Scientist: One cysteine stands out at this site, the second in the motif that typically holds heme in c-type cytochromes. The target is a class I cytochrome c from Sulfuricurvum: MMKKLLVLSVLGVSALCAADGAKLFGAKCAECHGGDGKDVSISGKAIAGDAATLTKLVGYKNGSFGGEQKATMQGSIAGLSDDDLKAIAAHVGTLK

The starting design is an 83-residue minibinder: MERVDRGLRIILRNAIALAESQKAKGMSREERASLIDALEREHRIVFHRLAPEKSDEDFDEFHAEFRRQYAPQFAEFYSLVLN

Computed backbone of the complex, before any changes:
């Protein structure tokens, strides 16, 4: 029972990845984008549900993508691994 | 103007984080120094986004006070991009 529940807990790994993405989003992104990804007051654009989020984050990290707030976005994700960016993008993709 | 103050503080903090990252990656001082203009440019964009009725002269006045109020953070930023 307990070991099968631990396997079921491992099946919740995608939930843990989503929770890790949610945690990283809250820590790195939400102050500008809002907890729901729809705040435009600082960021100028809503990001909730954006399917291109991972491509954009990778572009910010390596400097190949950016707009009016490129430096701020690069700074906000400075030091995050590619796996961290994947987790954030998965979370952003779930926002409505 | 509380939202403007908060927005500009967030941008400044992230500019410091970027400067730290660029320096740790071995980017030249000349390349890192470009963040000085980028910071002011992004501050101006967000100022006008949050206070669209204000002029560029209003931004200049606000930003001079903002730099005074957050002088230690600006000193940290300048140290990272100029040294």
């Amino acid at each position: 029972m307990m070991k099968k529940l631990l396997v079921l807990s491992v099946l919740g790994v995608s939930a843990l990845c989503a929770a890790d993405g949610a945690k990283l989003f809250g820590a790195k992104c939400a102050e500008c984008h809002g907890g729901d990804g729809k705040d435009v007051s600082i960021s100028g654009k809503a990001i909730a549900g954006d399917a291109a989020t991972l491509t954009k984050l990778v572009g910010y990290k390596n400097g190949s993508f950016g707009g009016e707030q490129k430096a701020t976005m690069q700074g906000s994700i400075a030091g995050l691994s590619d796996d961290d960016l994947k987790a954030i993008a998965a979370h952003v993709g779930t926002l409505k | 103007m509380e939202r403007v103050d908060r927005g500009l503080r967030i941008i400044l903090r992230n500019a410091i984080a970027l400067a730290e990252s660029q320096k740790a990656k071995g980017m030249s001082r000349e390349e890192r120094a470009s963040l000085i203009d980028a910071l002011e440019r992004e501050h101006r964009i967000v100022f006008h986004r949050l206070a669209p009725e204000k002029s560029d002269e209003d931004f200049d006045e606000f930003h001079a006070e903002f730099r005074r109020q957050y002088a230690p953070q600006f000193a940290e930023f300048y140290s990272l991009v100029l040294n």

How does it meet the target?

Colleague: Binder helix 1 runs past the target's Glu31, next to that cysteine, Cys32, and along Ala71 to Ser76. Helix 2 faces the target's Ser41 to Gly44 loop and Glu68 to Thr72. Every structure and every shift in binding here comes from prediction, not measurement. Each round makes one or more swaps in the parent, the best binder so far, and is compared with it.

Scientist: What happens with Arg13 to Glu, in helix 1?

Colleague: It is computed to be unfavorable, so the parent stays. Arg13 forms a salt bridge with the target's Glu31, whereas Glu13 has no lasting contact. The binder's Arg9 takes over the bridge, but placing one negative charge near another probably still costs something.

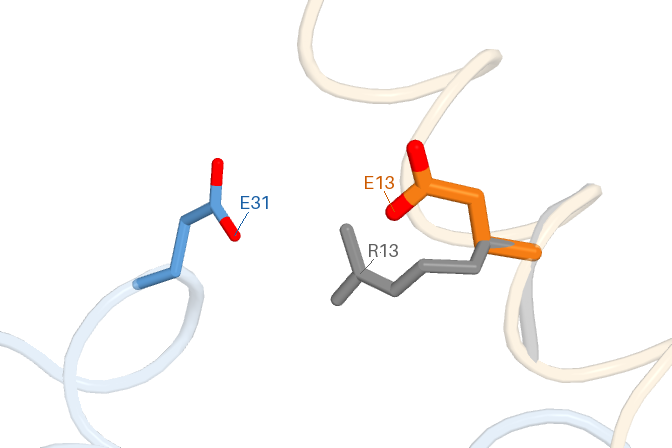
Arg13 to Glu beside the target's Glu31, with the old side chain gray, the new one orange and target residues blue. Throughout, dashed lines are the polar contacts of just the one model drawn; only those that persist from model to model count as bonds in the text.

Scientist: And Asn14 to Pro with Ala15 to Phe, in the same helix?

Colleague: That pair is expected to enhance affinity, and it becomes the parent. Pro14 gives up the asparagine's hydrogen bond to the backbone of the target's Ser76 but still rests against Thr72, Gly75 and Ser76. Phe15 reaches the target's Ala71 and Thr72, where alanine had no steady contact. The binder's Ile10 also gains Cys32 and Ile42 on the target, while Arg13 loses its salt bridge and Ala17 leaves Gly75. Added nonpolar contact may outweigh the losses, though neither swap can take the credit alone.

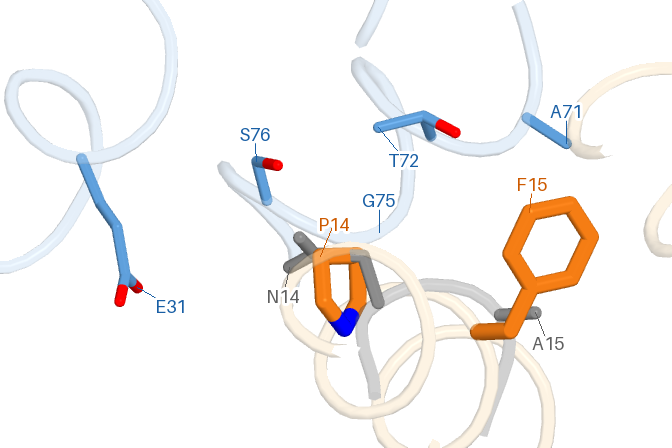
Asn14 to Pro and Ala15 to Phe, with the target's Glu31, Ala71, Thr72, Gly75 and Ser76.

Scientist: How about Ile11 to Phe in helix 1, plus Arg49 to Tyr in helix 2?

Colleague: Together they are expected to reduce affinity. Ile11 only grazes the target's Thr72, while Phe11 lies against Ile42, Gln69 and Thr72. Arg49, however, has a salt bridge to the target's Glu68 and hydrogen bonds to Gln69 and the Ile42 backbone. Tyr49 stays against the loop and trades these for a hydrogen bond to Glu68. That trade may be the cost, but this round cannot separate the swaps.

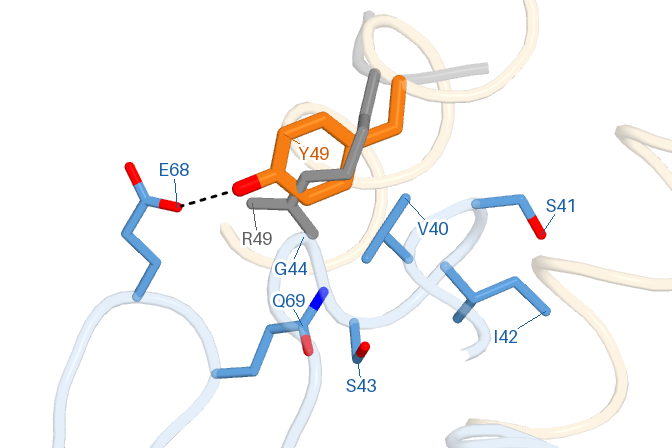
Arg49 to Tyr, with the target's Val40 to Gly44 loop, Glu68 and Gln69.

Scientist: What does Glu42 to Leu do in helix 2?

Colleague: It is computed to be strongly unfavorable, and the binder no longer has a reliably predicted placement. The binder's Glu42 nestles against the target's Glu68, Gln69 and Ala71, hydrogen bonding to the backbone of Lys70, Ala71 and Thr72 and to the Thr72 side chain. A carboxylate suits the exposed amides at the start of a helix. Leucine cannot accept hydrogen bonds, which likely removes an anchor.

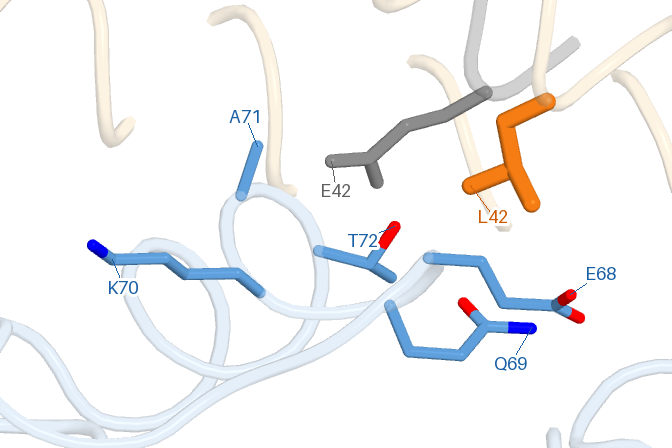
Glu42 to Leu, with the target's Glu68 through Thr72.

Scientist: Back in helix 1, what about Ile10 to Ser?

Colleague: Affinity is expected to drop. Ile10 touches the target's Glu31, Cys32 and Ile42, and serine keeps only Glu31. A small polar side chain seems a poor cover for this largely nonpolar patch, even though the binder's Ile11 settles against Thr72.

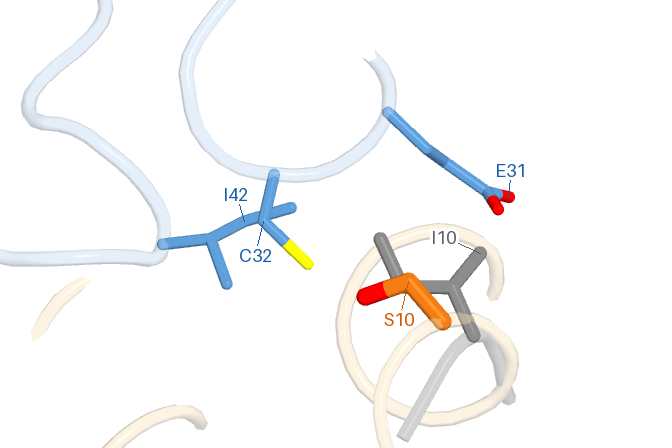
Ile10 to Ser, with the target's Glu31, Cys32 and Ile42.

Scientist: And Ile10 to Met?

Colleague: This swap is computed to be unfavorable too. Methionine reaches the same target residues as isoleucine, so the contacts don't explain it. Perhaps the branched, less flexible isoleucine fits better.

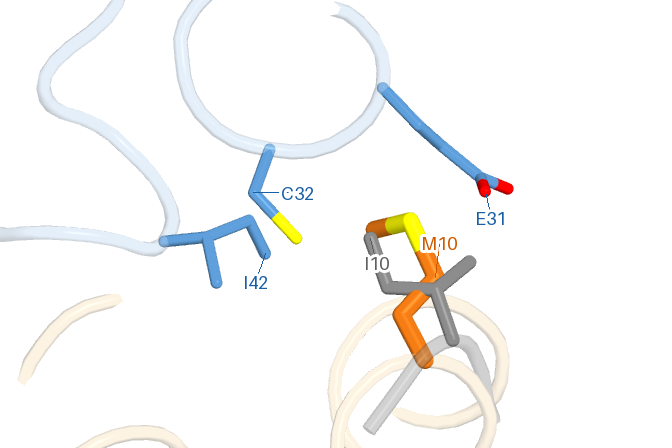
Ile10 to Met, with the target's Glu31, Cys32 and Ile42.

Scientist: Suppose Ile10 to Met comes with Ile45 to Leu, in helix 2?

Colleague: The combination is expected to reduce affinity. Met10 again keeps its neighbors, and Leu45 adds the target's Gln69 to the Glu68 contact that isoleucine makes. That does not rescue the methionine design, and leucine's own effect is unclear.

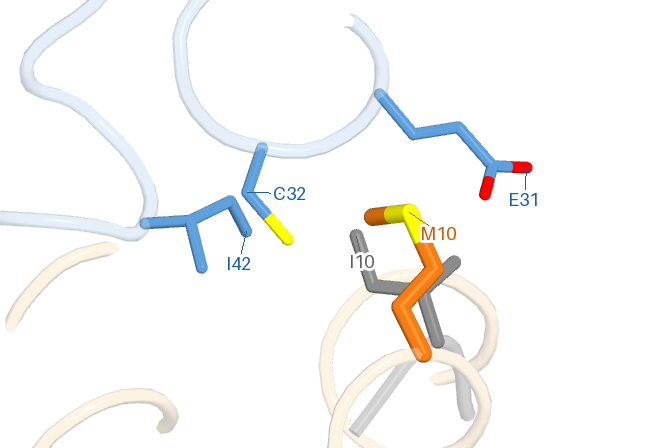
Ile10 to Met in the paired round, with the target's Glu31, Cys32 and Ile42.

Scientist: What about Arg49 to Tyr by itself?

Colleague: Alone, it is computed to be unfavorable. Here tyrosine only leans on the target's Ser43 and Gly44, without the Glu68 salt bridge or the hydrogen bonds to Ile42 and Gln69. Arginine's long, charged side chain can link the loop to Glu68 and Gln69 in a way that a neutral ring apparently cannot.

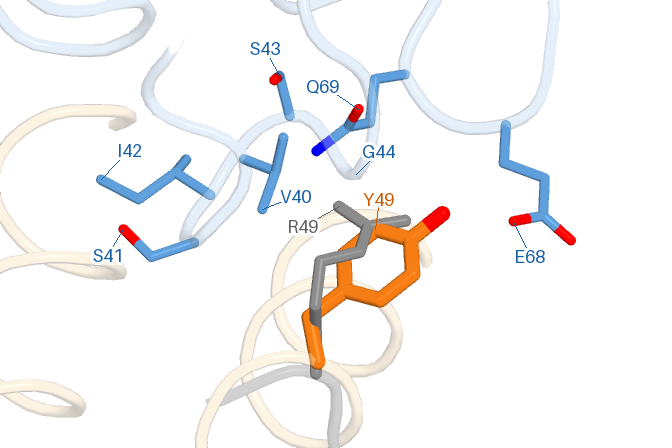
Arg49 to Tyr as a single swap, with the target's Val40 to Gly44, Glu68 and Gln69.

Scientist: How does Gly7 to Ala fare, in helix 1?

Colleague: It is computed to be about neutral, and the parent is kept. Glycine just brushes the target's Ile42, and the new methyl group sits against it. The binder's Ile11 gains contact with Ile42 and Thr72, and Arg13 regains its bridge to Glu31. But the binder's Ile10 and Val46 both lose Ile42, and Ile10 loses Cys32, so the changes may cancel.

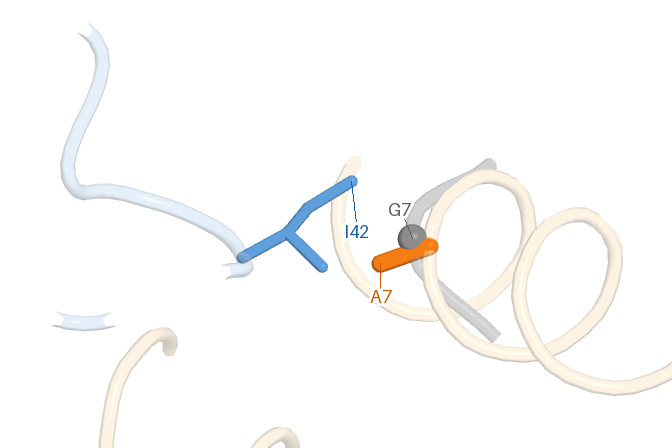
Gly7 to Ala, with the target's Ile42.

Scientist: And Gly7 to Leu, with Val46 to Thr in helix 2?

Colleague: They are expected to reduce affinity sharply. Leu7 finds no stable contact with the target. Val46 lies against the target's Ile42, whereas the similarly shaped but polar threonine hydrogen bonds to Gln69 instead. Lost nonpolar contact or awkward bulk at position 7 could be responsible.

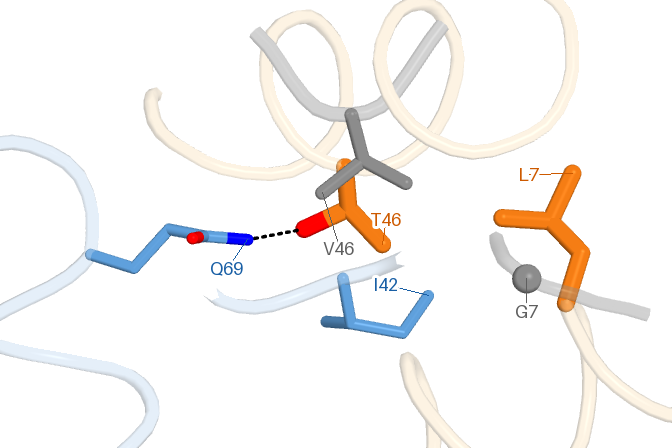
Gly7 to Leu and Val46 to Thr, with the target's Ile42 and Gln69.

Scientist: What comes of Ile10 to Ala with Ile11 to Phe?

Colleague: The result is computed to be unfavorable. Like serine, Ala10 keeps the target's Glu31 but loses Cys32 and Ile42. Phe11 again spreads over the target's Ile42, Gln69 and Thr72, yet the extra bulk next door does not seem to compensate.

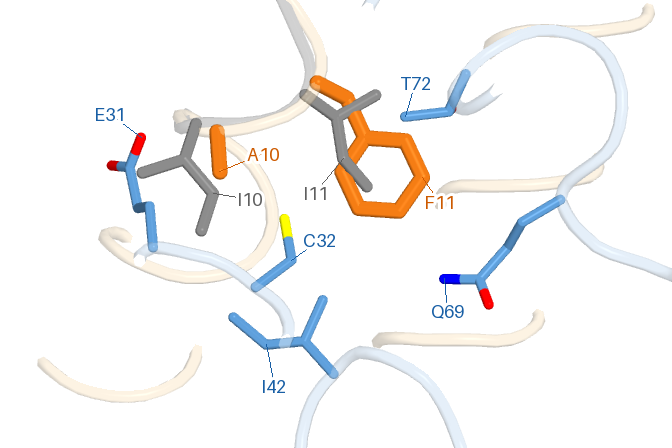
Ile10 to Ala and Ile11 to Phe, with the target's Glu31, Cys32, Ile42, Gln69 and Thr72.

Scientist: What if the swap is Arg49 to Ala?

Colleague: That is expected to reduce affinity. The salt bridge and hydrogen bonds vanish, leaving a faint touch on the target's Ser41. Since both a small side chain and a large one fall short, arginine's charge and hydrogen bonding probably matter more than bulk.

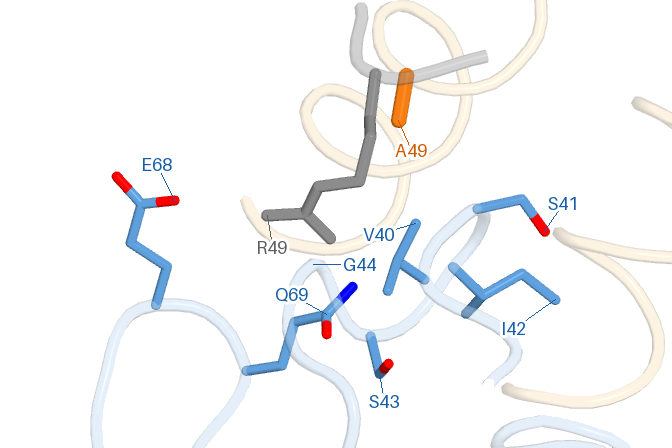
Arg49 to Ala, with the target's Val40 to Gly44, Glu68 and Gln69.

Scientist: How about Leu18 to Val in helix 1, together with Glu42 to Phe?

Colleague: This pair is computed to be highly unfavorable, and no trustworthy bound arrangement emerges. In the parent, Leu18 covers the target's Ala71 and Gln74. Valine is shorter, and phenylalanine cannot make Glu42's hydrogen bonds. The earlier leucine at binder position 42 suggests that losing the carboxylate is enough, so valine's part is unknown.

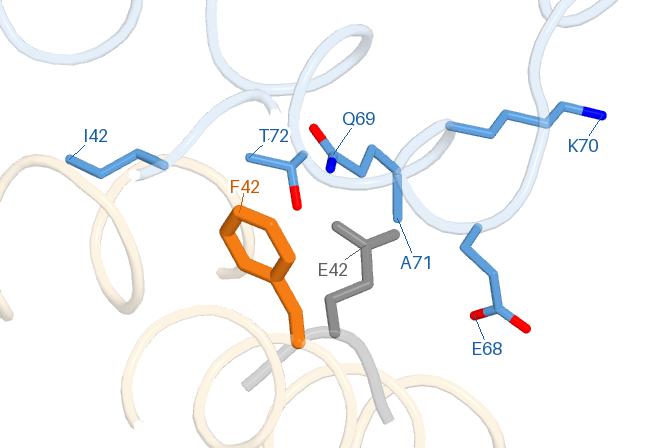
Glu42 to Phe, with the target's Ile42 and Glu68 through Thr72.

Scientist: And Phe15 to Asn with Leu18 to Thr?

Colleague: Affinity is expected to fall. Asn15 replaces the ring's contact with the target's Ala71 and Thr72 by a hydrogen bond to Thr72. Thr18 still meets Ala71 and Gln74, and adds hydrogen bonds to the Ala71 and Gly75 backbone. Meanwhile the binder's Glu42 loses its bonds to the Lys70 and Ala71 backbone. The new polar contacts may not repay that loss and the reduced nonpolar cover.

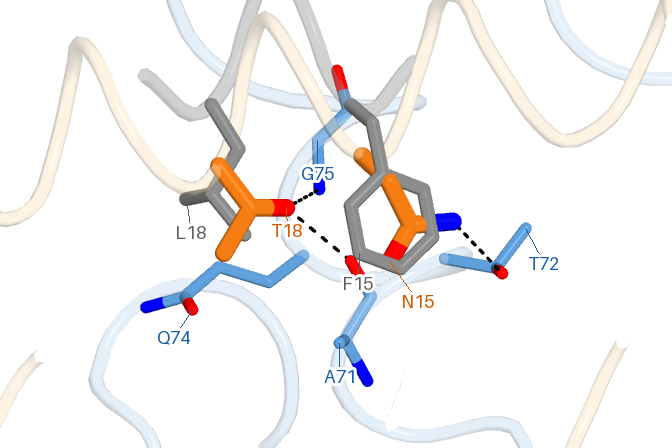
Phe15 to Asn and Leu18 to Thr, with the target's Ala71, Thr72, Gln74 and Gly75.

Scientist: What about Arg3 to His, near the start of helix 1?

Colleague: It is computed to be favorable, so this design is the new parent, carrying Pro14 and Phe15 along. Arg3 only skims the target's Ser41, and His3 has no persistent contact. The contacts offer no explanation for the gain.

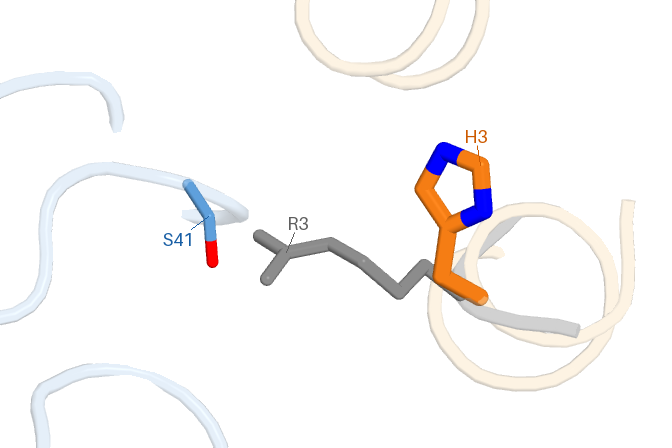
Arg3 to His, with the target's Ser41.

Scientist: What follows from Ile11 to Asn plus Ile45 to Tyr?

Colleague: A large drop in affinity is expected. Asn11 hydrogen bonds to the target's Glu31, and Tyr45 touches Gln69 as well as Glu68. However, the binder's Ile10 comes away from Glu31 and Cys32, and Arg49 loses its salt bridge to Glu68 while gaining a bond to the Ser41 backbone. The swaps appear to disturb useful neighbors, though their shares can't be separated.

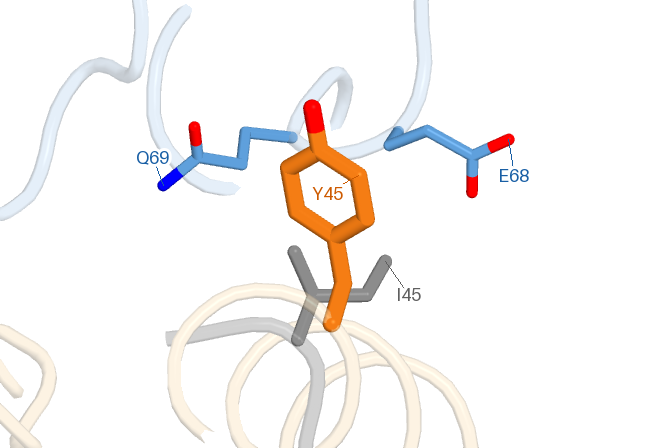
Ile45 to Tyr, with the target's Glu68 and Gln69.

Scientist: And Val46 to Phe?

Colleague: It is computed to be very unfavorable. The ring keeps valine's contact with the target's Ile42 and extends to Gln69 and Thr72, while the binder's Pro14 slips off Ser76. Phenylalanine may be too large here and shift the binder, so touching more of the target need not mean a better fit.

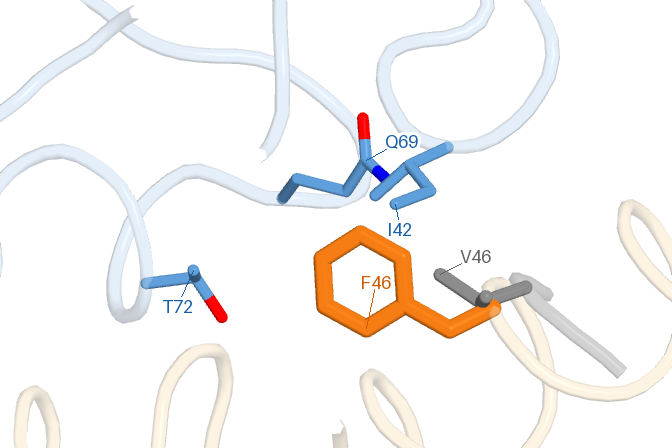
Val46 to Phe, with the target's Ile42, Gln69 and Thr72.

Scientist: What does Ile45 to Lys do?

Colleague: It is expected to reduce affinity, and the parent stays. Lysine remains against the target's Glu68 and adds a salt bridge to it, so the contacts alone don't account for the loss. Possibly a second positive charge adds little where the binder's Arg49 already pairs with Glu68.

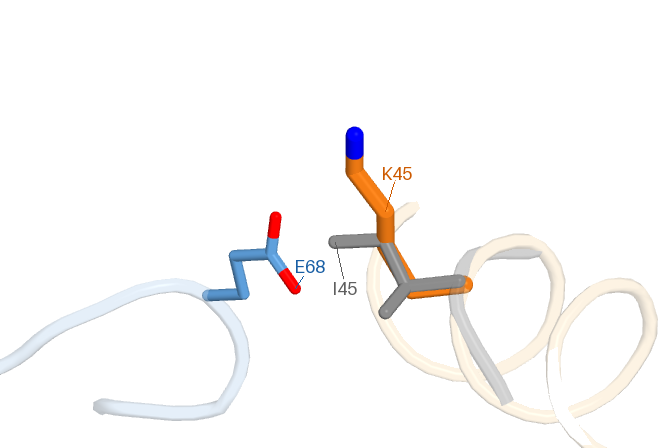
Ile45 to Lys, with the target's Glu68.

Scientist: Which design comes out best overall?

Colleague: The one combining Arg3 to His, Asn14 to Pro and Ala15 to Phe. It is computed to be far more favorable than the start, with a confidently predicted interface. Its sequence is: MEHVDRGLRIILRPFIALAESQKAKGMSREERASLIDALEREHRIVFHRLAPEKSDEDFDEFHAEFRRQYAPQFAEFYSLVLN

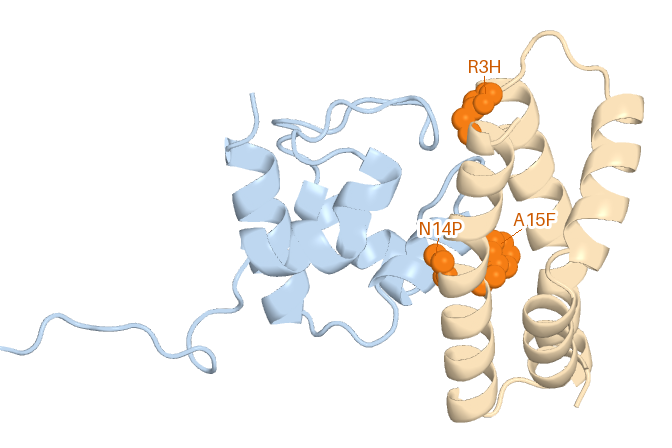
The whole final complex, with the target pale blue, the binder pale orange and the side chains that differ from the start as orange spheres.

Scientist: So what does this target want from a binder?

Colleague: In helix 2, the predictions favor a carboxylate at binder position 42, bonding to the target's Lys70 to Thr72 backbone, and arginine at 49, linking the target's loop to Glu68 and Gln69. Around them they favor compact nonpolar side chains: Ile45 against the target's Glu68 and Val46 against its Ile42, with Leu50 also resting on that loop.

In helix 1, they favor isoleucine at 10, over the target's Glu31, Cys32 and Ile42. They also favor Pro14, Phe15 and Leu18 as a nonpolar group across the target's Ala71 to Ser76, though those individual contributions are unresolved. His3 is preferred for reasons the contacts don't reveal.

They argue against nonpolar replacements for Glu42, giving up Arg49, shrinking Ile10 or making it methionine, an aromatic ring at 46, lysine at 45 and a negative charge at 13. New hydrogen bonds or salt bridges are not predicted to help when they come at the expense of the existing fit.